A serine in a loop of the Mycoplasmoides dUTP diphosphatase stands out at this binding site: the starting nanobody hydrogen-bonds to it, while the rest of the interface is mostly side-chain packing against helices. Every structure and outcome here is computed, and none comes from a binding experiment.

Target sequence: MSKIITWDLSPLLIEQSKLDLYIHTKKNTNYQITWHQRLVALFVELNELANETKCFKYWSNNKKIDLTKVLEEYIDSLHFCLSLILYYQLPSQISFQLVEKLDDSQLSEKFLELNLSLQKTTCATTFNSWLQKFLELSYQLGFDQKKVFDKYYEKCQINFSRQDNNY

Starting nanobody: EVQLVESGGGLVQPGGSLRLSCAASDYISNVISTGWYRQAPGKGREFVAAILGTGTTLYADSVKGRFTISRDNSKNTVYLQMNSLRAEDTAVYYCAASVLDGTFRQYWGQGTQVTVSS

The predicted pose of the binder on its target:
């Protein structure tokens, strides 16, 4: 089972560029100054996502998974992914394998892989390869394109409002 | 390839006004934003103002109320009206446009000098 799917990130990247410009304006900064901070933030958000899936909690008999929070953390990671796409000037269309939802053990291995490979991203090409695996993760968590894009817009408006209020 | 050309710089007394222009050599489709940045000697390049494709404007705190950015789409030109100029506004002013057309790109002009001196 191997099907290639393509997402056109153009509408998300347009919104992300506007948000980034707004933040850069308010904080007097830019992509070149903050590249490493964005990468650190992506590491943090990726692991907050893993935490909300509770996939690694083999010792727990009563896991309660809040899919709304899982999606929110995925979108928090996605925000930094989109920012890095803008920084690296990567193509707005990206292709990756359409994959099935993972169980906890498989998902734990996926997060380990994502963490190890993110550490090794040093250029646009290596980040693009990592990004393909991160987008596969959407489907492995049970989120399709529409759910991800809709949630991104919702979260983008909240983030923009917080910057207006000097949050 | 699109070129941005700034004009309108010069020498002005404190309290004076200048209007900068940023003209594109060709029509630019899919523009997200066009903006102005400045760089004083020995300092980094700092944001001044931007106008989004939607018409929304953004300003650095240091220029709010004194500078106004506007766009004339018929001339492919963005303007920066600078009023109540101060010595600290002295810098080379650069125009930049951010575009998404398959990839994200920024186009930069070569700069125009603004000097505020009595």
């Amino acid at each position: 089972m191997s099907k290639i799917i393509t997402w056109d990130l153009s509408p998300l990247l347009i919104e992300q560029s506007k948000l980034d410009l707004y933040i850069h304006t308010k904080k007097n900064t830019n992509y070149q100054i903050t590249w490493h901070q964005r990468l650190v933030a992506l590491f943090v958000e990726l692991n907050e996502l893993a935490n909300e899936t509770k996939c690694f909690k083999y010792w727990s008999n009563n896991k309660k998974i809040d899919l709304t929070k899982v999606l929110e953390e995925y979108i928090d990671s996605l925000h930094f992914c989109l920012s890095l796409i803008l920084y690296y000037q990567l193509p707005s269309q990206i292709s990756f394998q359409l994959v099935e939802k993972l169980d906890d053990s498989q998902l734990s291995e996926k997060f380990l892989e994502l963490n190890l490979s993110l550490q090794k991203t040093t250029c646009a090409t290596t980040f693009n390869s990592w990004l393909q695996k991160f987008l596969e993760l959407s489907y492995q968590l049970g989120f399709d394109q529409k759910k991800v894009f809709d949630k991104y817009y919702e979260k983008c408006q909240i983030n923009f409002s917080r910057q207006d209020n000097n949050y | 390839e699109v070129q941005l050309v700034e004009s309108g710089g010069g020498l002005v007394q404190p309290g004076g006004s200048l209007r900068l222009s940023c003209a594109a050599s060709d029509y630019i489709s899919n523009v997200i934003s066009t903006g102005w940045y400045r760089q004083a000697p020995g300092k980094g390049r700092e944001f001044v103002a931007a106008i989004l494709g939607t018409g929304t404007t953004l300003y650095a705190d240091s220029v709010k109320g004194r500078f106004t950015i506007s766009r004339d789409n018929s001339k492919n030109t963005v303007y920066l009206q600078m009023n109540s100029l101060r010595a600290e506004d002295t810098a080379v002013y650069y125009c930049a446009a951010s575009v998404l057309d398959g990839t994200f790109r920024q186009y930069w002009g070569q700069g125009t000098q603004v000097t505020v001196s009595s």

Numbering is sequential along each chain, with no antibody scheme applied. The serine is the target's Ser92, and its partner is the backbone of binder Gly102 in CDR3. Nearby, binder Leu100 rests on target Ser10 and Ile14, and binder Phe104 on target Leu86. Ile32 in CDR1 meets target Ile14 and Ser17. In CDR2, Leu52 lies against target Lys18, and Leu58 against target Leu21 and Tyr22. Framework Phe47 covers target Thr25.

Each design makes replacements in the parent sequence, the best binder so far, and is compared with it.

Q: What happens to binding of the target when the binder carries Leu52Val?

A: Binding is predicted to improve. Both side chains pack on target Lys18, so the contacts alone do not explain the gain. The shorter, less flexible valine may fit the lysine's hydrocarbon stem better. Val52 enters the parent sequence.

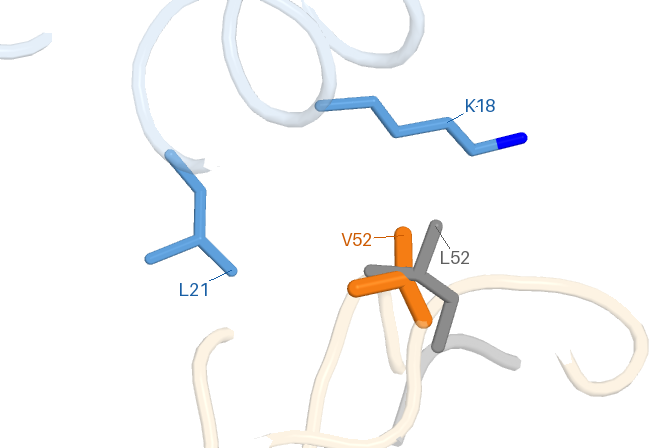
Leu52Val beside Lys18 and Leu21, with the old side chain gray, the new one orange and target residues blue. Only one of the repeated predictions is pictured each time, with dashes for its possible hydrogen bonds; the text goes by what most predictions agree on, which may be fewer bonds.

Q: Will Ile32Thr + Ala50Thr let the binder engage the target more strongly?

A: No, far less strongly in the prediction. The parent's Ile32 packs on target Ile14, Ser17 and Lys18, while Ala50 in CDR2 grazes target Leu21. The variant docks differently, with Thr32 on target Gln89 and Thr50 on target Pro91. Added polarity at either position could disfavor the original pose. The parent stays.

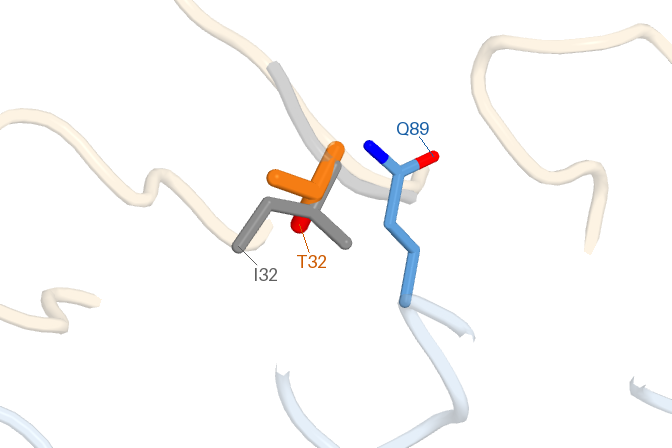
Ile32Thr near target Gln89, with the old binder laid onto the new pose.

Q: I'm curious: does Gly102Tyr + Thr103Met leave the target bound more firmly than the parent sequence does?

A: No, it is expected to be held far less firmly, and no reliable pose emerges. In the parent, Gly102 hydrogen-bonds to target Ser92 and Thr103 rests on target Pro91. Larger side chains may crowd this close approach of two loops. Neither is kept.

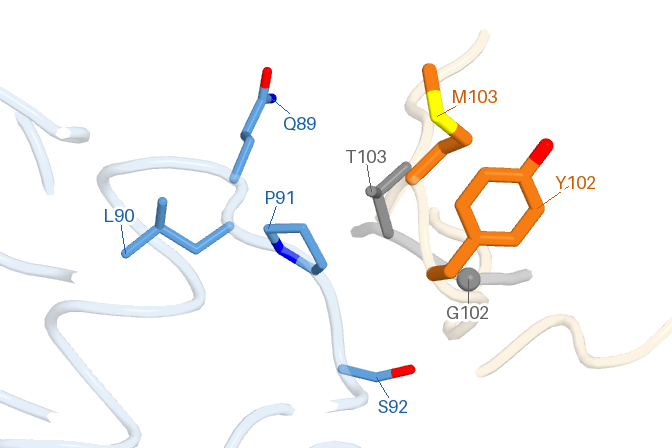
Gly102Tyr + Thr103Met laid onto the earlier pose, by target Gln89, Leu90, Pro91 and Ser92.

Q: Is Ile32Val + Leu58Ile an upgrade over the parent sequence for binding?

A: No, it is a large predicted downgrade. Val32 retains target Ile14 but loses Ser17 and Lys18, and Ile58 keeps target Leu21 while trading Tyr22 for Thr25. A new salt bridge from binder Asp61 to target Lys26 does not compensate. Both replacements remain hydrophobic, suggesting that reach and shape matter. The parent stands.

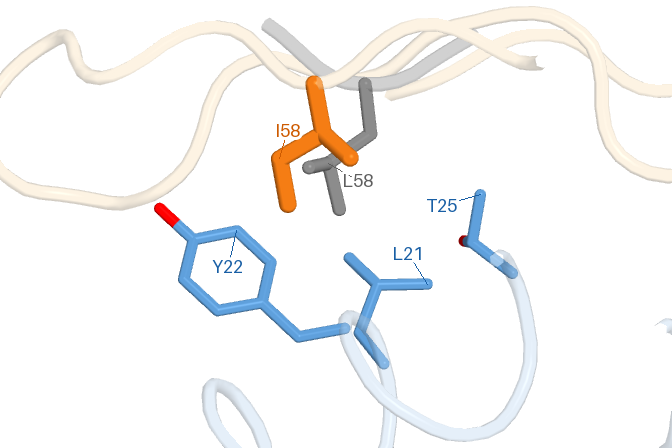
Leu58Ile with target Leu21, Tyr22 and Thr25.

Q: So if I introduce Phe104Tyr, does binding go down?

A: Yes, predicted binding drops. Either ring packs on target Leu86, so no lost contact accounts for it. The added hydroxyl may be awkward to accommodate in this setting. Phe104 stays for this round.

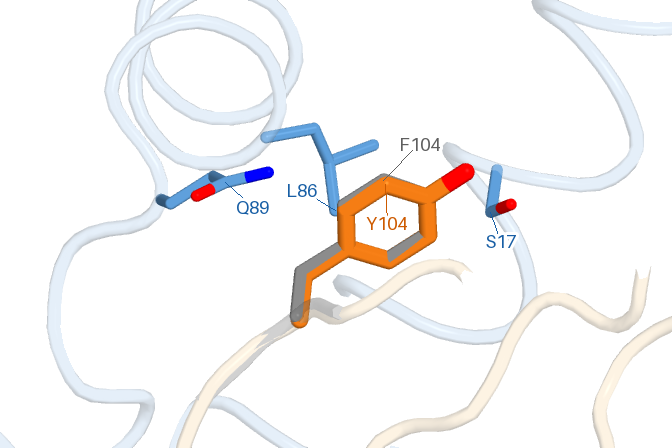
Phe104Tyr among target Ser17, Leu86 and Gln89.

Q: How does binding change when the binder carries Asp101Asn + Thr103Val?

A: It improves in the model. Position 101 has no lasting target contact before or after, while position 103 moves from target Pro91 to Gln89. Valine puts a methyl in place of threonine's hydroxyl, and asparagine removes a negative charge from CDR3. Either could help, and both join the parent sequence.

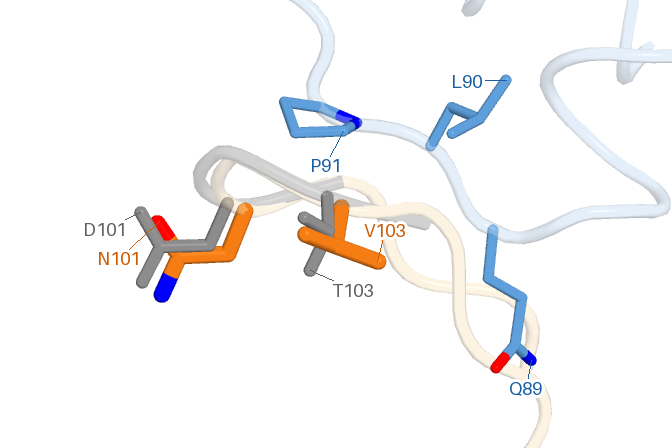
Asp101Asn + Thr103Val near target Gln89, Leu90 and Pro91.

Q: Will Ile32Asp + Gly53Glu give stronger engagement of the target?

A: No, predicted engagement is much weaker, with no dependable docking. Aspartate puts a charge where Ile32 packs on target Ile14, Ser17 and Lys18, which is plausibly costly. Glutamate also adds charge and bulk where CDR2's Gly53 only brushes that lysine. Both are discarded.

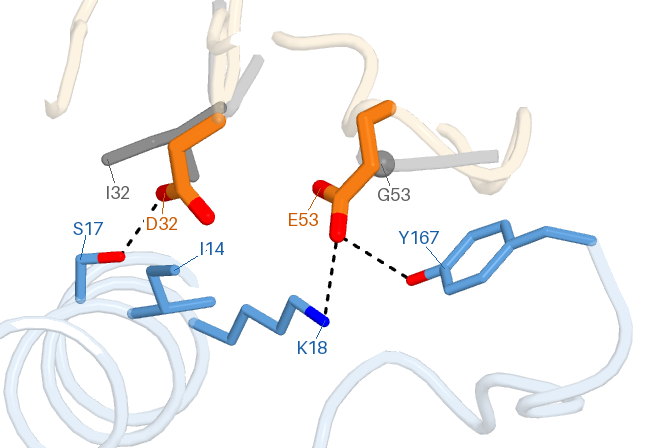
Ile32Asp + Gly53Glu with target Ile14, Ser17, Lys18 and Tyr167.

Q: I wonder, is the target held more firmly with Gly53Pro + Phe104Leu?

A: No, far less firmly by the computation, which cannot place the binder with confidence. Proline restricts the backbone where glycine skims target Lys18, and leucine removes the flat ring lying on target Leu86. Either could be responsible, and the parent is retained.

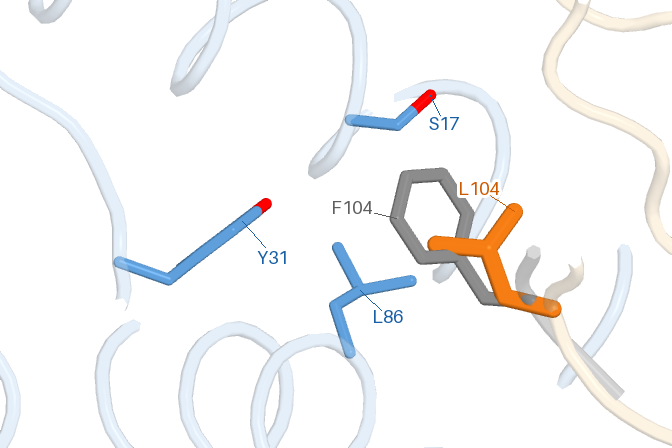
Phe104Leu beside target Ser17, Tyr31 and Leu86.

Q: Is Ile32Leu + Phe104Ile an upgrade for binding?

A: No, the prediction is a steep downgrade with an uncertain pose. The replacements alter the branching against target Ile14, Ser17 and Lys18 and remove the ring against target Leu86. Hydrophobic character alone appears insufficient at one or both positions. Neither goes forward.

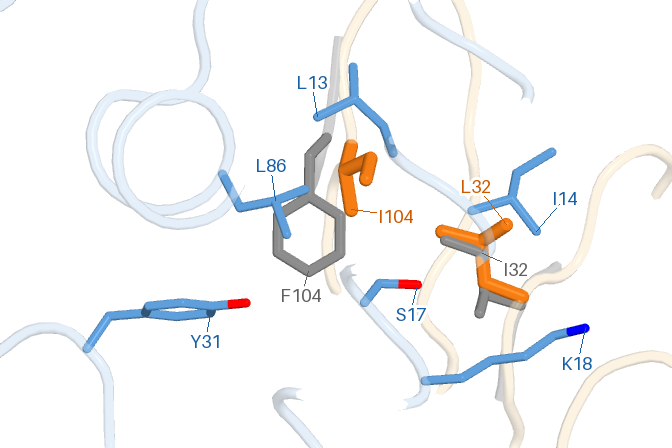
Ile32Leu + Phe104Ile with target Leu13, Ile14, Ser17, Lys18, Tyr31 and Leu86.

Q: If I introduce Phe104Tyr + Gln106Glu, does binding go down?

A: No, it is predicted to go up. Tyr104 preserves the packing on target Leu86, and Glu106 lightly touches target Tyr31 and Gln89, where glutamine had no stable contact. Tyrosine alone lost ground earlier, so the difference may come from Glu106, from the Asn101 and Val103 acquired since, or from their combination. Both replacements enter the parent sequence.

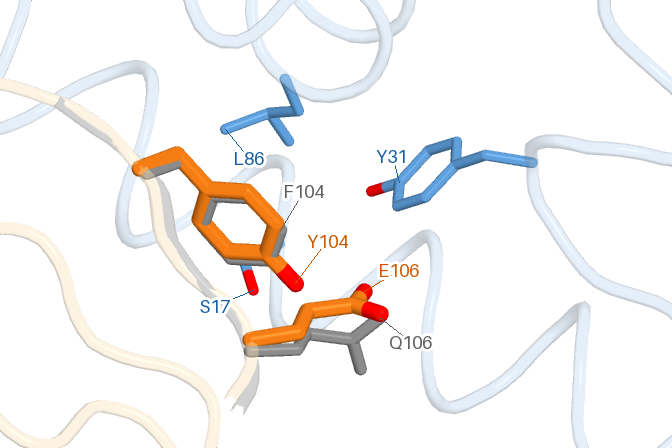
Phe104Tyr + Gln106Glu near target Ser17, Tyr31 and Leu86.

Q: What happens to binding when the binder carries Ser33Gln + Gly102Ser?

A: It deteriorates sharply in the prediction. The contacts do not show why: Gln33 in CDR1 packs on target Leu21, which serine only grazes, and Ser102 retains the backbone hydrogen bonding to target Ser92. Crowding at 33 or backbone strain at 102 is possible. The parent is unchanged.

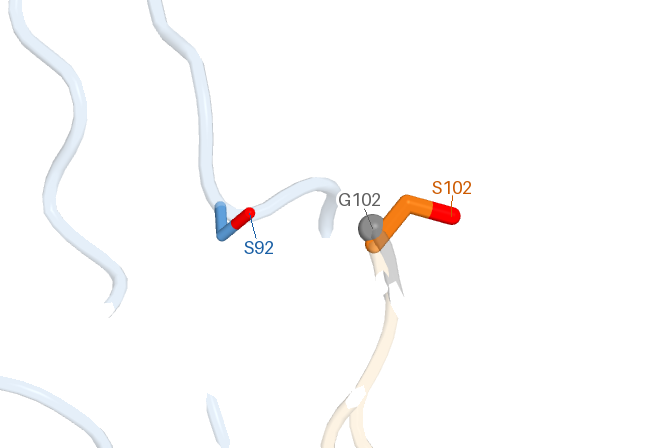
Gly102Ser next to target Ser92.

Q: Will Gly53Asp + Ser98Gly let the binder engage more strongly?

A: No, about as strongly in the model. Asp53 packs on target Lys18 and forms a salt bridge with it, while Gly98 gives up CDR3's faint touch on target Ser17. The effects may cancel, or an exposed salt bridge may barely repay the water it displaces. The pair is not adopted.

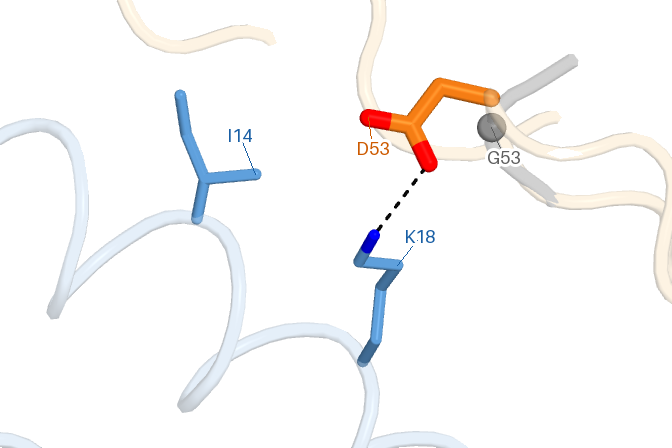
Gly53Asp with target Ile14 and Lys18.

Q: I'd value your view: does Val52Thr + Val103Pro leave the target bound more firmly?

A: No, predicted binding is far looser, and no convincing complex forms. Threonine brings a hydroxyl to where Val52 lies on target Lys18. Proline constrains the backbone where Val103 meets target Gln89, and might disturb neighboring Gly102. Both valines stay.

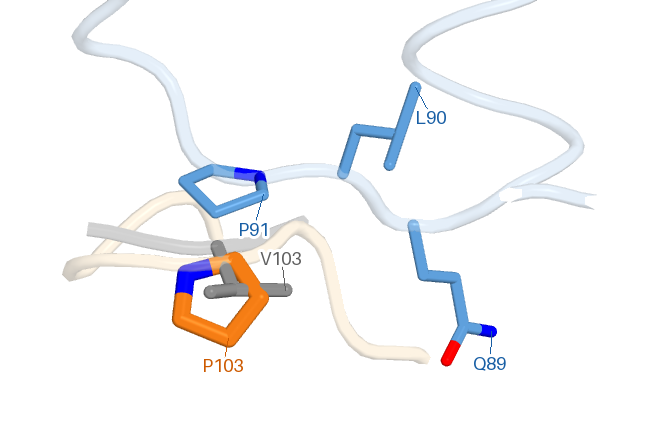
Val103Pro by target Gln89, Leu90 and Pro91.

Q: Is Gly102Tyr + Glu106Pro an upgrade over the parent sequence?

A: No, it is a major computed downgrade, with the binder's placement unresolved. The parent's Gly102 bonds to target Ser92, and its Glu106 brushes target Tyr31 and Gln89. Every design replacing this glycine fares badly, suggesting little tolerance for a side chain, although each carries another replacement too. The parent remains.

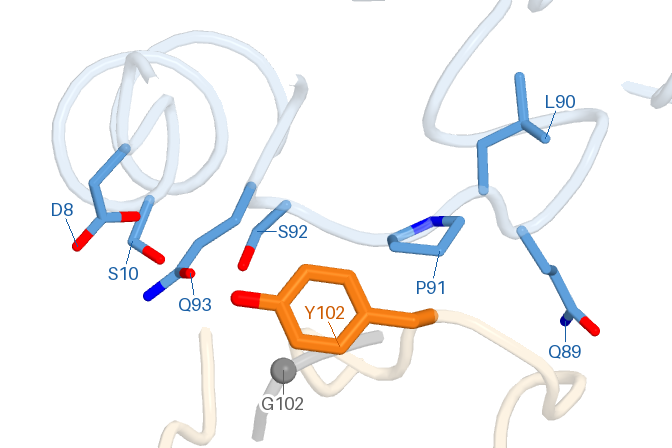
Gly102Tyr laid onto the earlier pose, near target Ser10, Pro91, Ser92 and Gln93.

Q: So with Tyr104Glu + Arg105Gln, does binding go down?

A: Yes, it is expected to drop steeply, and no trustworthy pose is found. Glutamate offers a charge in place of the ring on hydrophobic target Leu86, a likely mismatch. Arg105 only skims target Gln89, but losing its charge could also matter. Neither is retained.

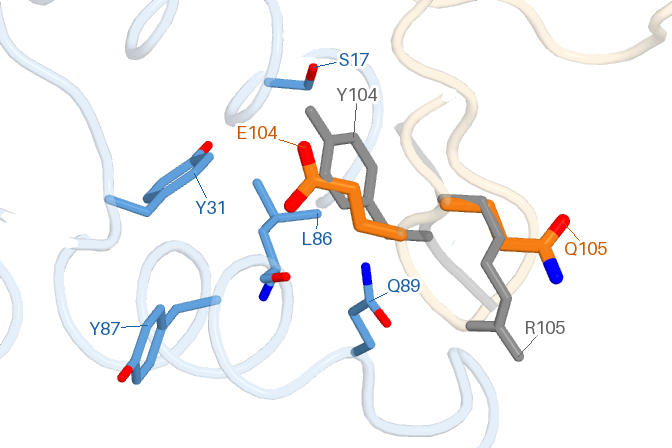
Tyr104Glu + Arg105Gln laid onto the earlier pose, by target Tyr31, Leu86, Tyr87 and Gln89.

Q: What becomes of binding when the binder carries Thr34Asn + Tyr104Ile?

A: Predicted binding deteriorates greatly, leaving the docking uncertain. Thr34 in CDR1 has no persistent target contact, so its replacement might act through the binder's own structure. Isoleucine again takes away the aromatic face on target Leu86. The parent is kept.

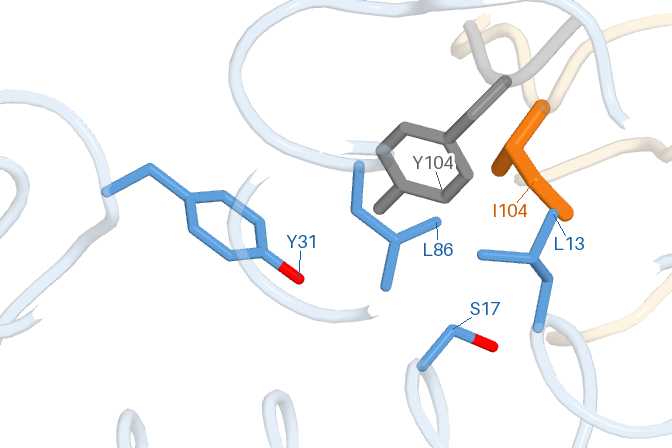
Tyr104Ile among target Leu13, Ser17, Tyr31 and Leu86.

Q: Will Val52Leu let the binder engage the target more strongly?

A: No, less strongly according to the model. Leucine still packs on target Lys18, as valine does. This reversal shows the same preference for valine in a second background, presumably a matter of fit. Val52 stays.

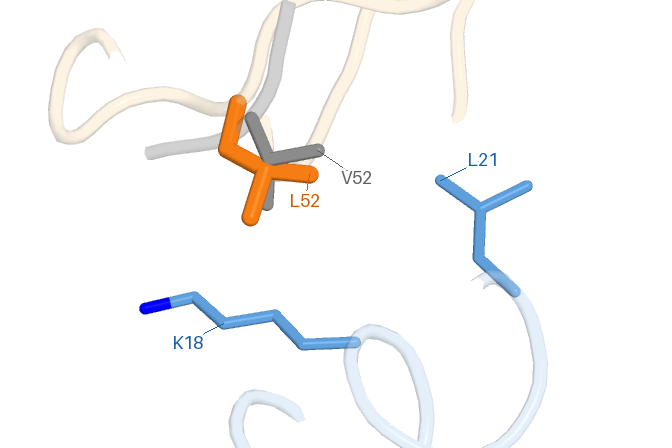
Val52Leu beside target Lys18 and Leu21.

Q: I'm curious whether Tyr104Asn leaves the target bound more firmly. Does it?

A: No, much less firmly in the prediction, with no credible pose. This lone replacement isolates position 104: a small polar amide apparently cannot stand in for the ring against target Leu86. Tyr104 is retained.

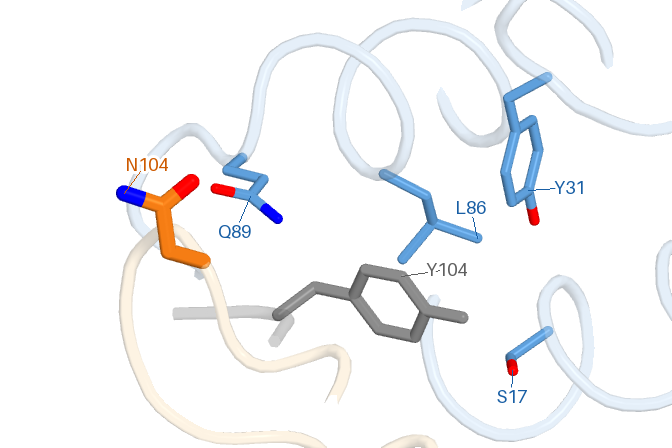
Tyr104Asn laid onto the earlier pose, with target Ser17, Tyr31, Leu86 and Gln89.

The best design overall carries Leu52Val + Asp101Asn + Thr103Val + Phe104Tyr + Gln106Glu. It is predicted to bind far better than the starting nanobody, and its interface is modelled with confidence.

Final sequence: EVQLVESGGGLVQPGGSLRLSCAASDYISNVISTGWYRQAPGKGREFVAAIVGTGTTLYADSVKGRFTISRDNSKNTVYLQMNSLRAEDTAVYYCAASVLNGVYREYWGQGTQVTVSS

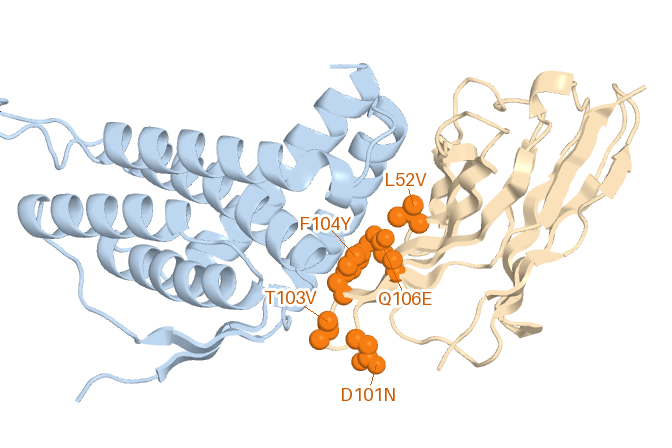
The whole final complex, with the target pale blue, the binder pale orange and side chains that differ from the start as orange spheres.

Along the target's helices, the predictions favor well-fitted hydrophobic side chains: Ile32 on Ile14, Ser17 and Lys18, compact Val52 on Lys18, and Leu58 on Leu21 and Tyr22. Binder Phe47 on target Thr25 and binder Leu100 on target Ser10 and Ile14 also carry the interface, though neither is varied.

At target Leu86 they favor an aromatic ring from binder position 104, with tyrosine coming out ahead only alongside Asn101, Val103 and Glu106. At the target's loop they favor binder Gly102 bonding through its backbone to Ser92, with Val103 against Gln89.

The predictions argue against losing the ring at 104 or restoring leucine at 52. With less certainty, because the replacements come in pairs, they also disfavor changing Ile32 or Gly102 and putting proline into the binding loops. An added salt bridge is no guarantee of better predicted binding, and this site appears to reward close fit above all.